# Nanobody recognition of sulfur reduction protein DsrE

The target is sulfur reduction protein DsrE from a candidate division NC10 bacterium.

Target sequence: MGKQVTVLIRRPPLNSDKAAEGLRVAVGYTLAAGQRVTACFVGDGVYAAGPLQPAVVGAPELEKHLTTLKELGHRLVGDASAVRERPGLTLRPEVELLEPAEILDLLTVSDLVVPF

Starting nanobody, numbered sequentially along the chain: QVQLVESGGGLVQPGGSLRLSCAASGIISYIESMGWYRQAPGKQRELVARSDIEGKIYYADSVKGRFTISRDNDKSTVYLQMNSLKPEDTAVYYCNILYDPEGPFDFDLSWGQGTQVTVSS

Co-folded model of the target and the binder:
């Protein structure tokens, strides 16, 4: 049984439904008892952790699942370096910003890492 | 939307017992998980006990051996039996349901309004 599950979100929400799929999967992992779930946004995936444009397909689903993870006490993590590389991007306040070394530590201690 | 109504809170002396119940009304999905959380004044809401979709149960360390969660799926009701209550159990207790109203795996989370539990020393 996995104790720490990290779902990596690497794809931006505009070009793919992979971010929405990843968050849906992350919520699904919360159904198993004893799981600690982290949604971790890296690369272009950091766009899914910020304010979403109205035209983004699946934006309400994305926002719902982000809120669900936080309200259930799970983690939302964003790559601080990826955010710095993207002018004008500010992540949602519930998303912890971690430096790349901290994200590597998170991935290293995770029992399961599921990329999207 | 699912509506949740908690009941069973109240004032009790240390060492006493209470049984909380949480009844869900509305459309019941095939996939659902119900649980209890609590929030003491000035603290963040914390997980107390949760029953997952396979019936496996998780308890916070602070309540193991004293609290028992159970479910009545025919009535969409979750219970929390709280024994050997301590002053630090004082909080507003909330139930929630994570469910899949439109399937598959498009989950909604609904919270009850809470019921006060006070354990006076």
């Amino acid at each position: 049984m996995g104790k720490q599950v990290t779902v990596l979100i690497r794809r931006p929400p505009l070009n793919s439904d992979k971010a929405a799929e990843g968050l849906r999967v992350a919520v699904g992992y919360t159904l198993a008892a004893g799981q600690r779930v982290t949604a971790c946004f890296v690369g272009d995936g950091v766009y899914a952790a910020g304010p979403l444009q109205p035209a983004v397909v699946g934006a309400p689903e994305l926002e719902k699942h982000l809120t669900t993870l936080k309200e259930l006490g799970h983690r939302l993590v964003g790559d601080a370096s990826a955010v710095r590389e993207r002018p004008g991007l500010t992540l949602r306040p519930e998303v912890e910003l971690l430096e790349p070394a901290e994200i590597l530590d998170l991935l290293t201690v995770s029992d399961l890492v599921v990329p999207f | 939307q699912v509506q949740l109504v908690e009941s069973g809170g109240g004032l009790v002396q240390p060492g006493g017992s209470l049984r909380l119940s949480c009844a869900a009304s509305g459309i019941i999905s095939y996939i659902e998980s119900m649980g209890w959380y609590r929030q003491a004044p000035g603290k963040q809401r914390e997980l107390v006990a949760r029953s997952d979709i396979e019936g496996k149960i998780y308890y916070a360390d602070s309540v193991k051996g004293r609290f028992t969660i159970s479910r009545d799926n025919d009535k969409s009701t979750v219970y929390l039996q709280m024994n050997s209550l301590k002053p630090e159990d004082t909080a507003v207790y909330y139930c929630n349901i994570l469910y899949d109203p439109e399937g598959p795996f498009d989950f909604d989370l609904s919270w009850g309004q809470g019921t006060q539990v006070t354990v006076s020393s």

All structures and binding outcomes described here are computed predictions rather than measurements.

Variant 1. The binder changes from D to L at position 106, in CDR3, and predicted affinity decreases sharply. D106 forms a salt bridge with target K64, although it also lies near the like charge of target E61. Leucine removes both interactions, and the model no longer places the binder with confidence. A purely hydrophobic side chain probably suits this charged patch poorly. The starting design remains the incumbent.

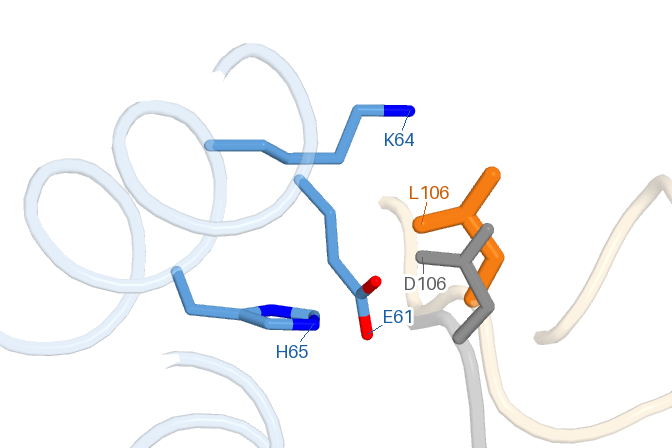
D to L at binder position 106 beside target E61, K64 and H65, with the old side chain gray, the new one orange and target residues blue. Throughout, dashed lines are the polar contacts of just the one model drawn; the discussion ignores those that don't recur across predictions.

Variant 2. Two changes come together, S to G at position 33 in CDR1 and D to Y at position 108 in CDR3. The predicted effect is neutral. The binder's S33 only grazes target L31, and glycine makes no lasting contact. Y108 lies against target K64 in place of the aspartate's salt bridge, so packing may substitute for charge pairing here. Neither change is kept.

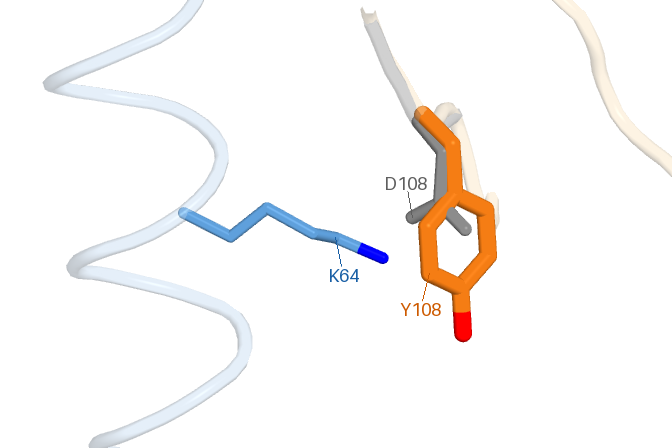
D to Y at binder position 108, with target K64.

Variant 3. Changing F to M at position 107, in CDR3, is computed to be unfavorable. F107 rests on target V27, G28 and L31, while its backbone hydrogen-bonds to target K64 and H65. With methionine the binding mode becomes uncertain. Hydrophobicity alone seems insufficient: a flat, rigid ring may cover the helix surface around the small G28 better than a flexible chain. F107 stays.

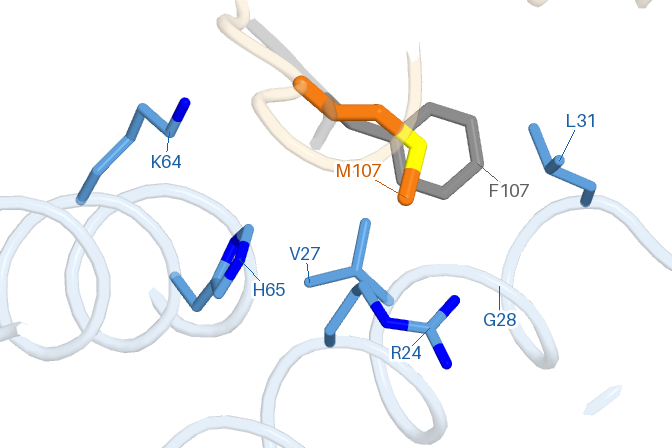
F to M at binder position 107, with target R24, V27, G28, L31, K64 and H65.

Variant 4. With D to M at position 52, in CDR2, the design ranks lower than the incumbent. D52 lies against the target loop at A32 and A33 and hydrogen-bonds to the A33 backbone. Methionine cannot supply the same bond and yields no reliable model of the complex, which suggests that it offers too little in exchange. The change is dropped.

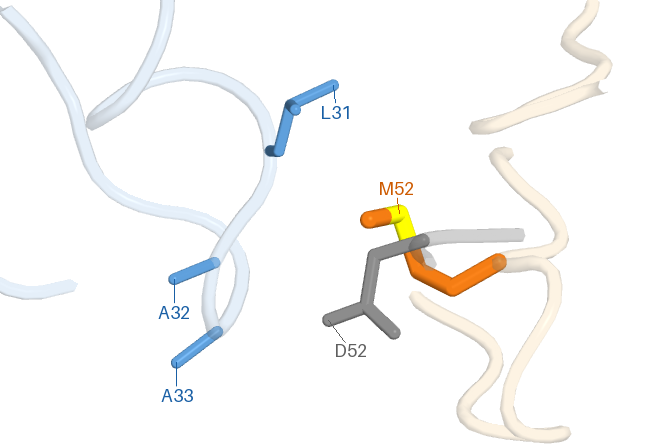
D to M at binder position 52, with target L31, A32 and A33.

Variant 5. The change is F to E at position 107, and the predicted effect is negative. Glutamate replaces the ring that covers target V27, G28 and L31, and no dependable placement emerges. Although target R24 and K64 are nearby, the surface itself is nonpolar, and burying a carboxylate there is probably costly. The incumbent stands.

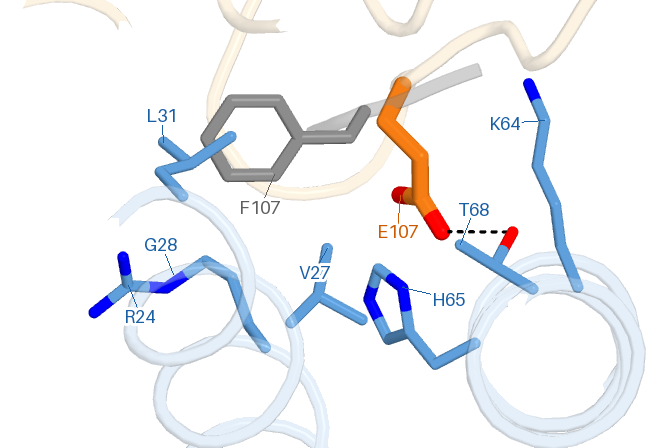
F to E at binder position 107, with target R24, V27, G28, L31, K64, H65 and T68.

Variant 6. When D becomes S at position 52, predicted affinity decreases. Serine is polar, but it may be too short to reproduce either the aspartate's packing on target A32 and A33 or its bond to the A33 backbone. The modelled complex is too uncertain to confirm this, and serine is set aside.

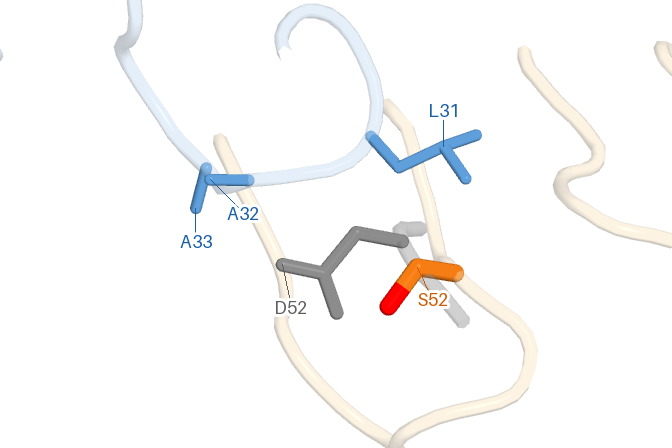
D to S at binder position 52, with target L31, A32 and A33.

Variant 7. The change from D to Y at position 52 is computed to be strongly favorable. Y52 gives up the hydrogen bond to target A33 but spreads across L31 as well as A32 and A33. The binder's I53 gains a backbone-to-backbone bond with target L31, while its Y58 loses contact with target G34. A broad ring apparently covers this nonpolar helix end and loop in a way that methionine and serine cannot. This variant becomes the incumbent.

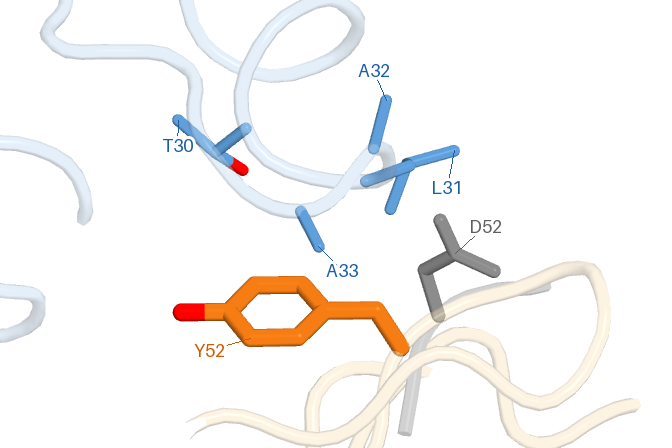
D to Y at binder position 52, with target T30, L31, A32 and A33.

Variant 8. The binder takes K to G at position 56 in CDR2 and F to Y at position 105 in CDR3, and predicted affinity increases. G56 retains only a trace of the lysine's contact with target A33. Y105 sits on target L31, whereas F105 sits on R24. The binder's framework Y37 now packs against target L72 and hydrogen-bonds to its backbone, and the backbone of binder D106 bonds to target K64. Binder I53 loses both its contacts with L31. The gain cannot be assigned to either change alone, and both are carried forward.

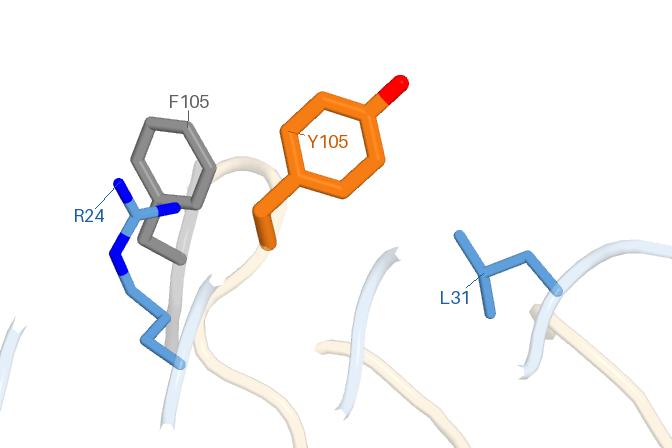
F to Y at binder position 105, with target R24 and L31.

Variant 9. Changing D to E at position 108 leaves predicted affinity essentially unchanged. The longer acid keeps the salt bridge with target K64, probably because the flexible lysine accommodates either length. The binder's Y105 slips off target L31 at no evident cost. D108 is retained.

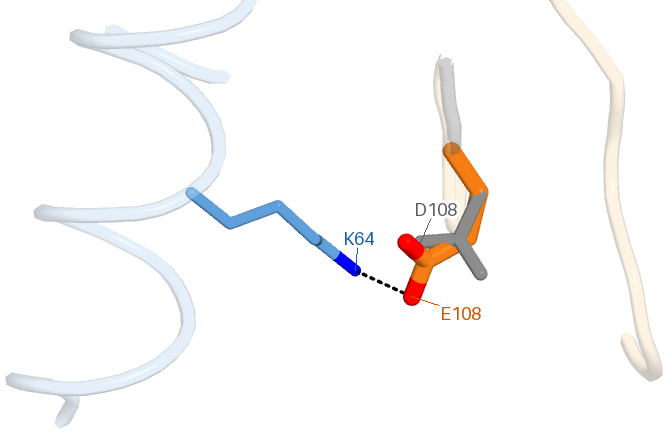
D to E at binder position 108, with target K64.

Variant 10. This variant combines Y to K at position 52 with F to G at position 107, and it ranks far lower. In the incumbent, Y52 covers target L31, A32 and A33, and F107 spans target R24, V27, G28, L31 and H65. Without the two rings, the binder has no well-defined placement. Lost nonpolar coverage is the likely cause, though each change's share is unknown. Both are discarded.

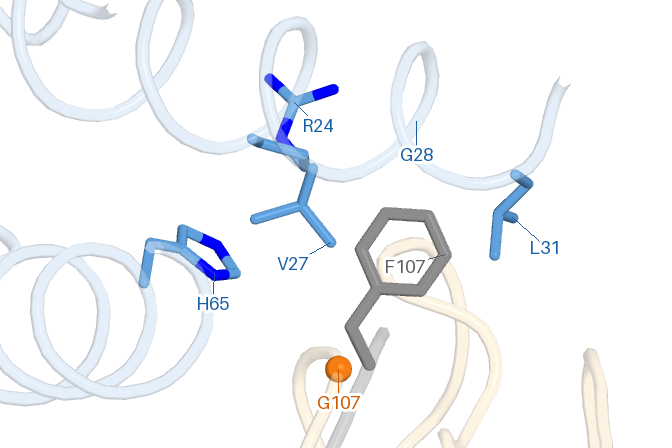
F to G at binder position 107, with target R24, V27, G28, L31 and H65.

Variant 11. The change is Y to D at position 52, and it is computed to be unfavorable. Aspartate recovers its bond to the target A33 backbone but does not reach L31. The binder's Y58 gains packing on target A33 and G34, and its L98 on L31. Meanwhile binder Y105 leaves L31, F107 leaves target R24, and D106 loses its backbone bond to target K64. The ring's coverage again appears to outweigh the hydrogen bond, and Y52 stays.

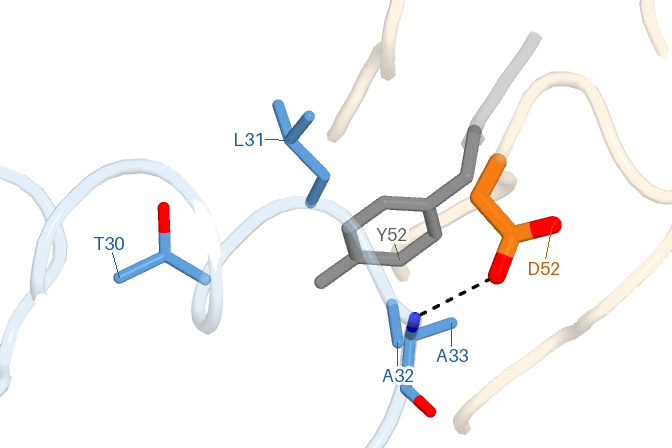
Y to D at binder position 52, with target T30, L31, A32 and A33.

Variant 12. With E to R at position 32 in CDR1 and Y to M at position 58 in CDR2, the design ranks about level with the incumbent. The binder's R32 packs on target L31 just as glutamate does, despite the reversed charge. M58 lies against target A33 and G34, where tyrosine only brushes A33. Binder F107 gains a backbone bond to target H65, but D106 loses its own to K64, and Y105 leaves L31. These shifts may cancel, and neither change is adopted.

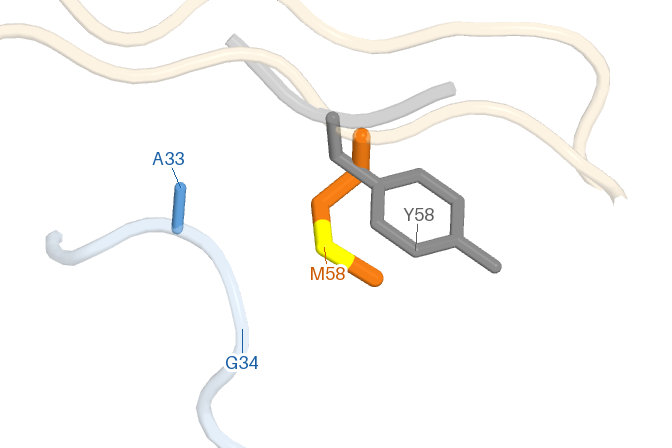
Y to M at binder position 58, with target A33 and G34.

Variant 13. For Y to D at position 58, the predicted effect is positive. D58 replaces a glancing contact with packing on target A33 and a hydrogen bond to the G34 backbone. An exposed loop backbone plausibly suits a short acceptor, and neither tyrosine nor methionine makes this bond. The binder's Y105 moves from target L31 to R24, F107 leaves R24, and D106 loses its backbone bond to target K64. D58 joins the incumbent.

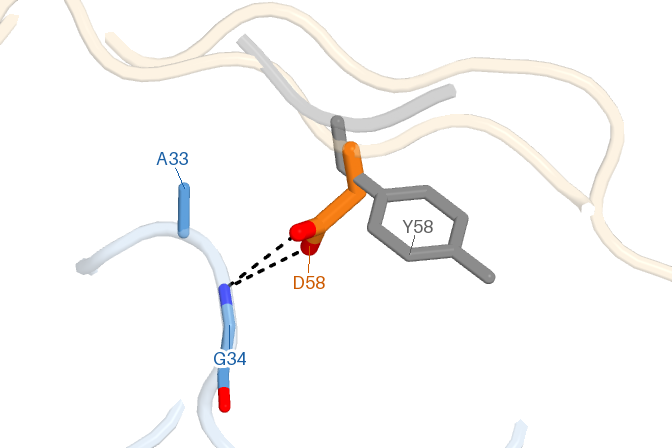
Y to D at binder position 58, with target A33 and G34.

Variant 14. The binder changes from S to A at position 33 and from Y to D at position 52. Predicted affinity decreases steeply. Neither residue at binder position 33 holds a steady contact. D52 bonds to the target A33 backbone but lacks the ring's packing on L31, A32 and A33, and binder D58 loses its bond to target G34. Variant 11 points to the loss of Y52 as a cause, although the alanine may contribute. The incumbent is unchanged.

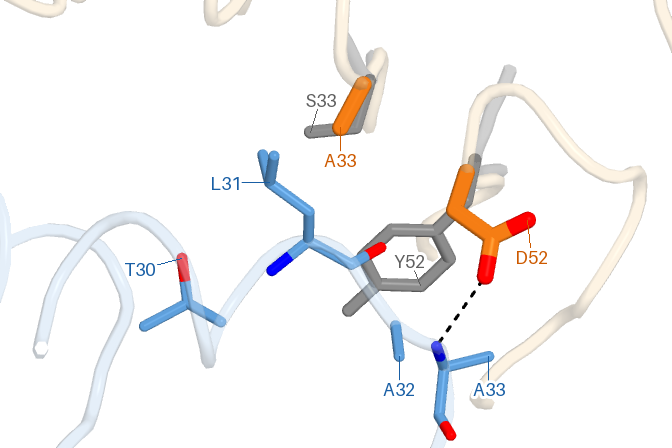
Y to D at binder position 52 and S to A at binder position 33, with target T30, L31, A32 and A33.

Variant 15. Pairing G to P at position 56 with L to E at position 98, in CDR3, is computed to be highly unfavorable. In the incumbent, G56 just reaches target A33, and L98 lightly touches target T30, L31, T68 and L72. The variant cannot be positioned confidently. Proline may distort CDR2, or glutamate may bury a charge beside the target's leucines; the two possibilities cannot be separated. Neither change is kept.

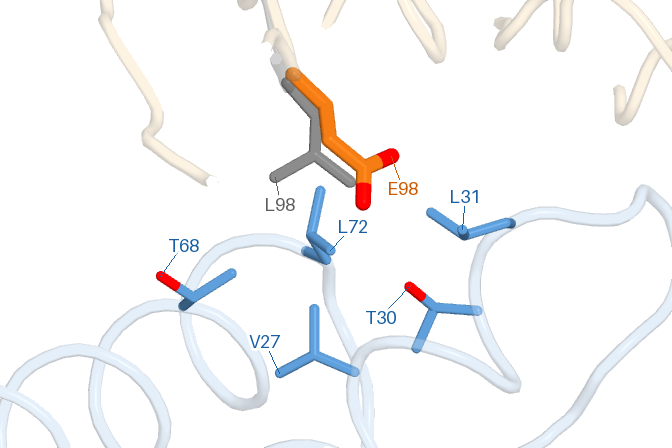
L to E at binder position 98, laid onto the earlier design's pose, with target V27, T30, L31, T68 and L72.

Variant 16. After a change from E to Y at position 32, the design ranks higher. Both side chains pack on target L31, but a ring probably matches leucine better than charged glutamate or arginine. The binder's D106 trades its salt bridge with target K64 for a backbone bond, while F107 loses its backbone bond to K64 and replaces Y105 against target R24. These exchanges alone do not clearly explain the gain. Y32 is carried forward.

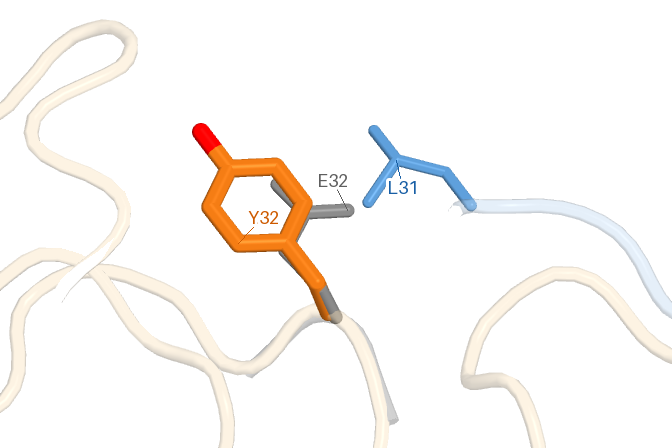
E to Y at binder position 32, with target L31.

Variant 17. The changes are I to L at position 57 in CDR2 and D to Q at position 106, and the predicted effect is negligible. Either residue at 57 merely skims target A33. Q106 keeps the backbone bond to target K64, which needs no side-chain charge. Glutamine may be tolerated because it is polar, unlike the leucine of variant 1, or because the salt bridge is already absent from this incumbent. Neither change is adopted.

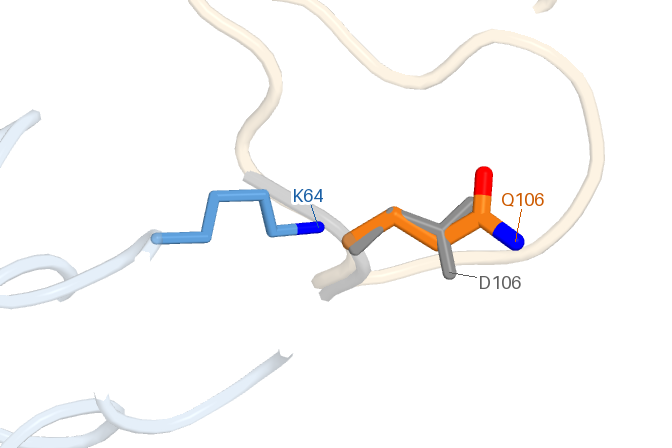
D to Q at binder position 106, with target K64.

The best design overall is variant 16, which carries Y32, Y52, G56, D58 and Y105. It ranks far higher than the starting nanobody, and its interface is predicted with confidence.

Final sequence: QVQLVESGGGLVQPGGSLRLSCAASGIISYIYSMGWYRQAPGKQRELVARSYIEGGIDYADSVKGRFTISRDNDKSTVYLQMNSLKPEDTAVYYCNILYDPEGPYDFDLSWGQGTQVTVSS

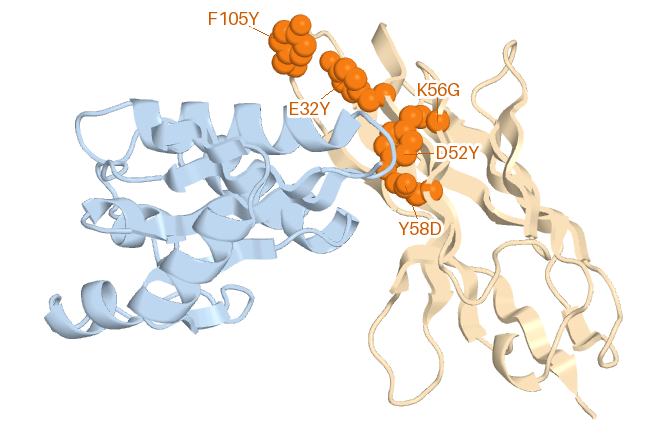
The final complex, with the target pale blue, the binder pale orange and the side chains that differ from the start as orange spheres.

The predictions favor aromatic coverage of the nonpolar surface around target L31. The binder's F107 covers target R24, V27, G28, L31 and H65, its Y52 spans L31, A32 and A33, and its Y32 adds a further ring against L31. At the loop edge, a short acceptor at binder position 58 is favored, bonding to the target G34 backbone. G56 and Y105 are supported only as a pair.

On the target's other helix, binder L109 packs on T68 and L72, while framework Y37 and W111 pack against and hydrogen-bond to L72 and E71, respectively; these three binder positions are untested. Near target K64 the predictions are more permissive. Binder position 108 accepts either acid and apparently tyrosine, and position 106, bonding through its backbone, accepts aspartate or glutamine.

The predictions argue against small, flexible or charged replacements for the rings at binder positions 52 and 107, against leucine at 106, at least in the starting design, and against combining proline at 56 with glutamate at 98.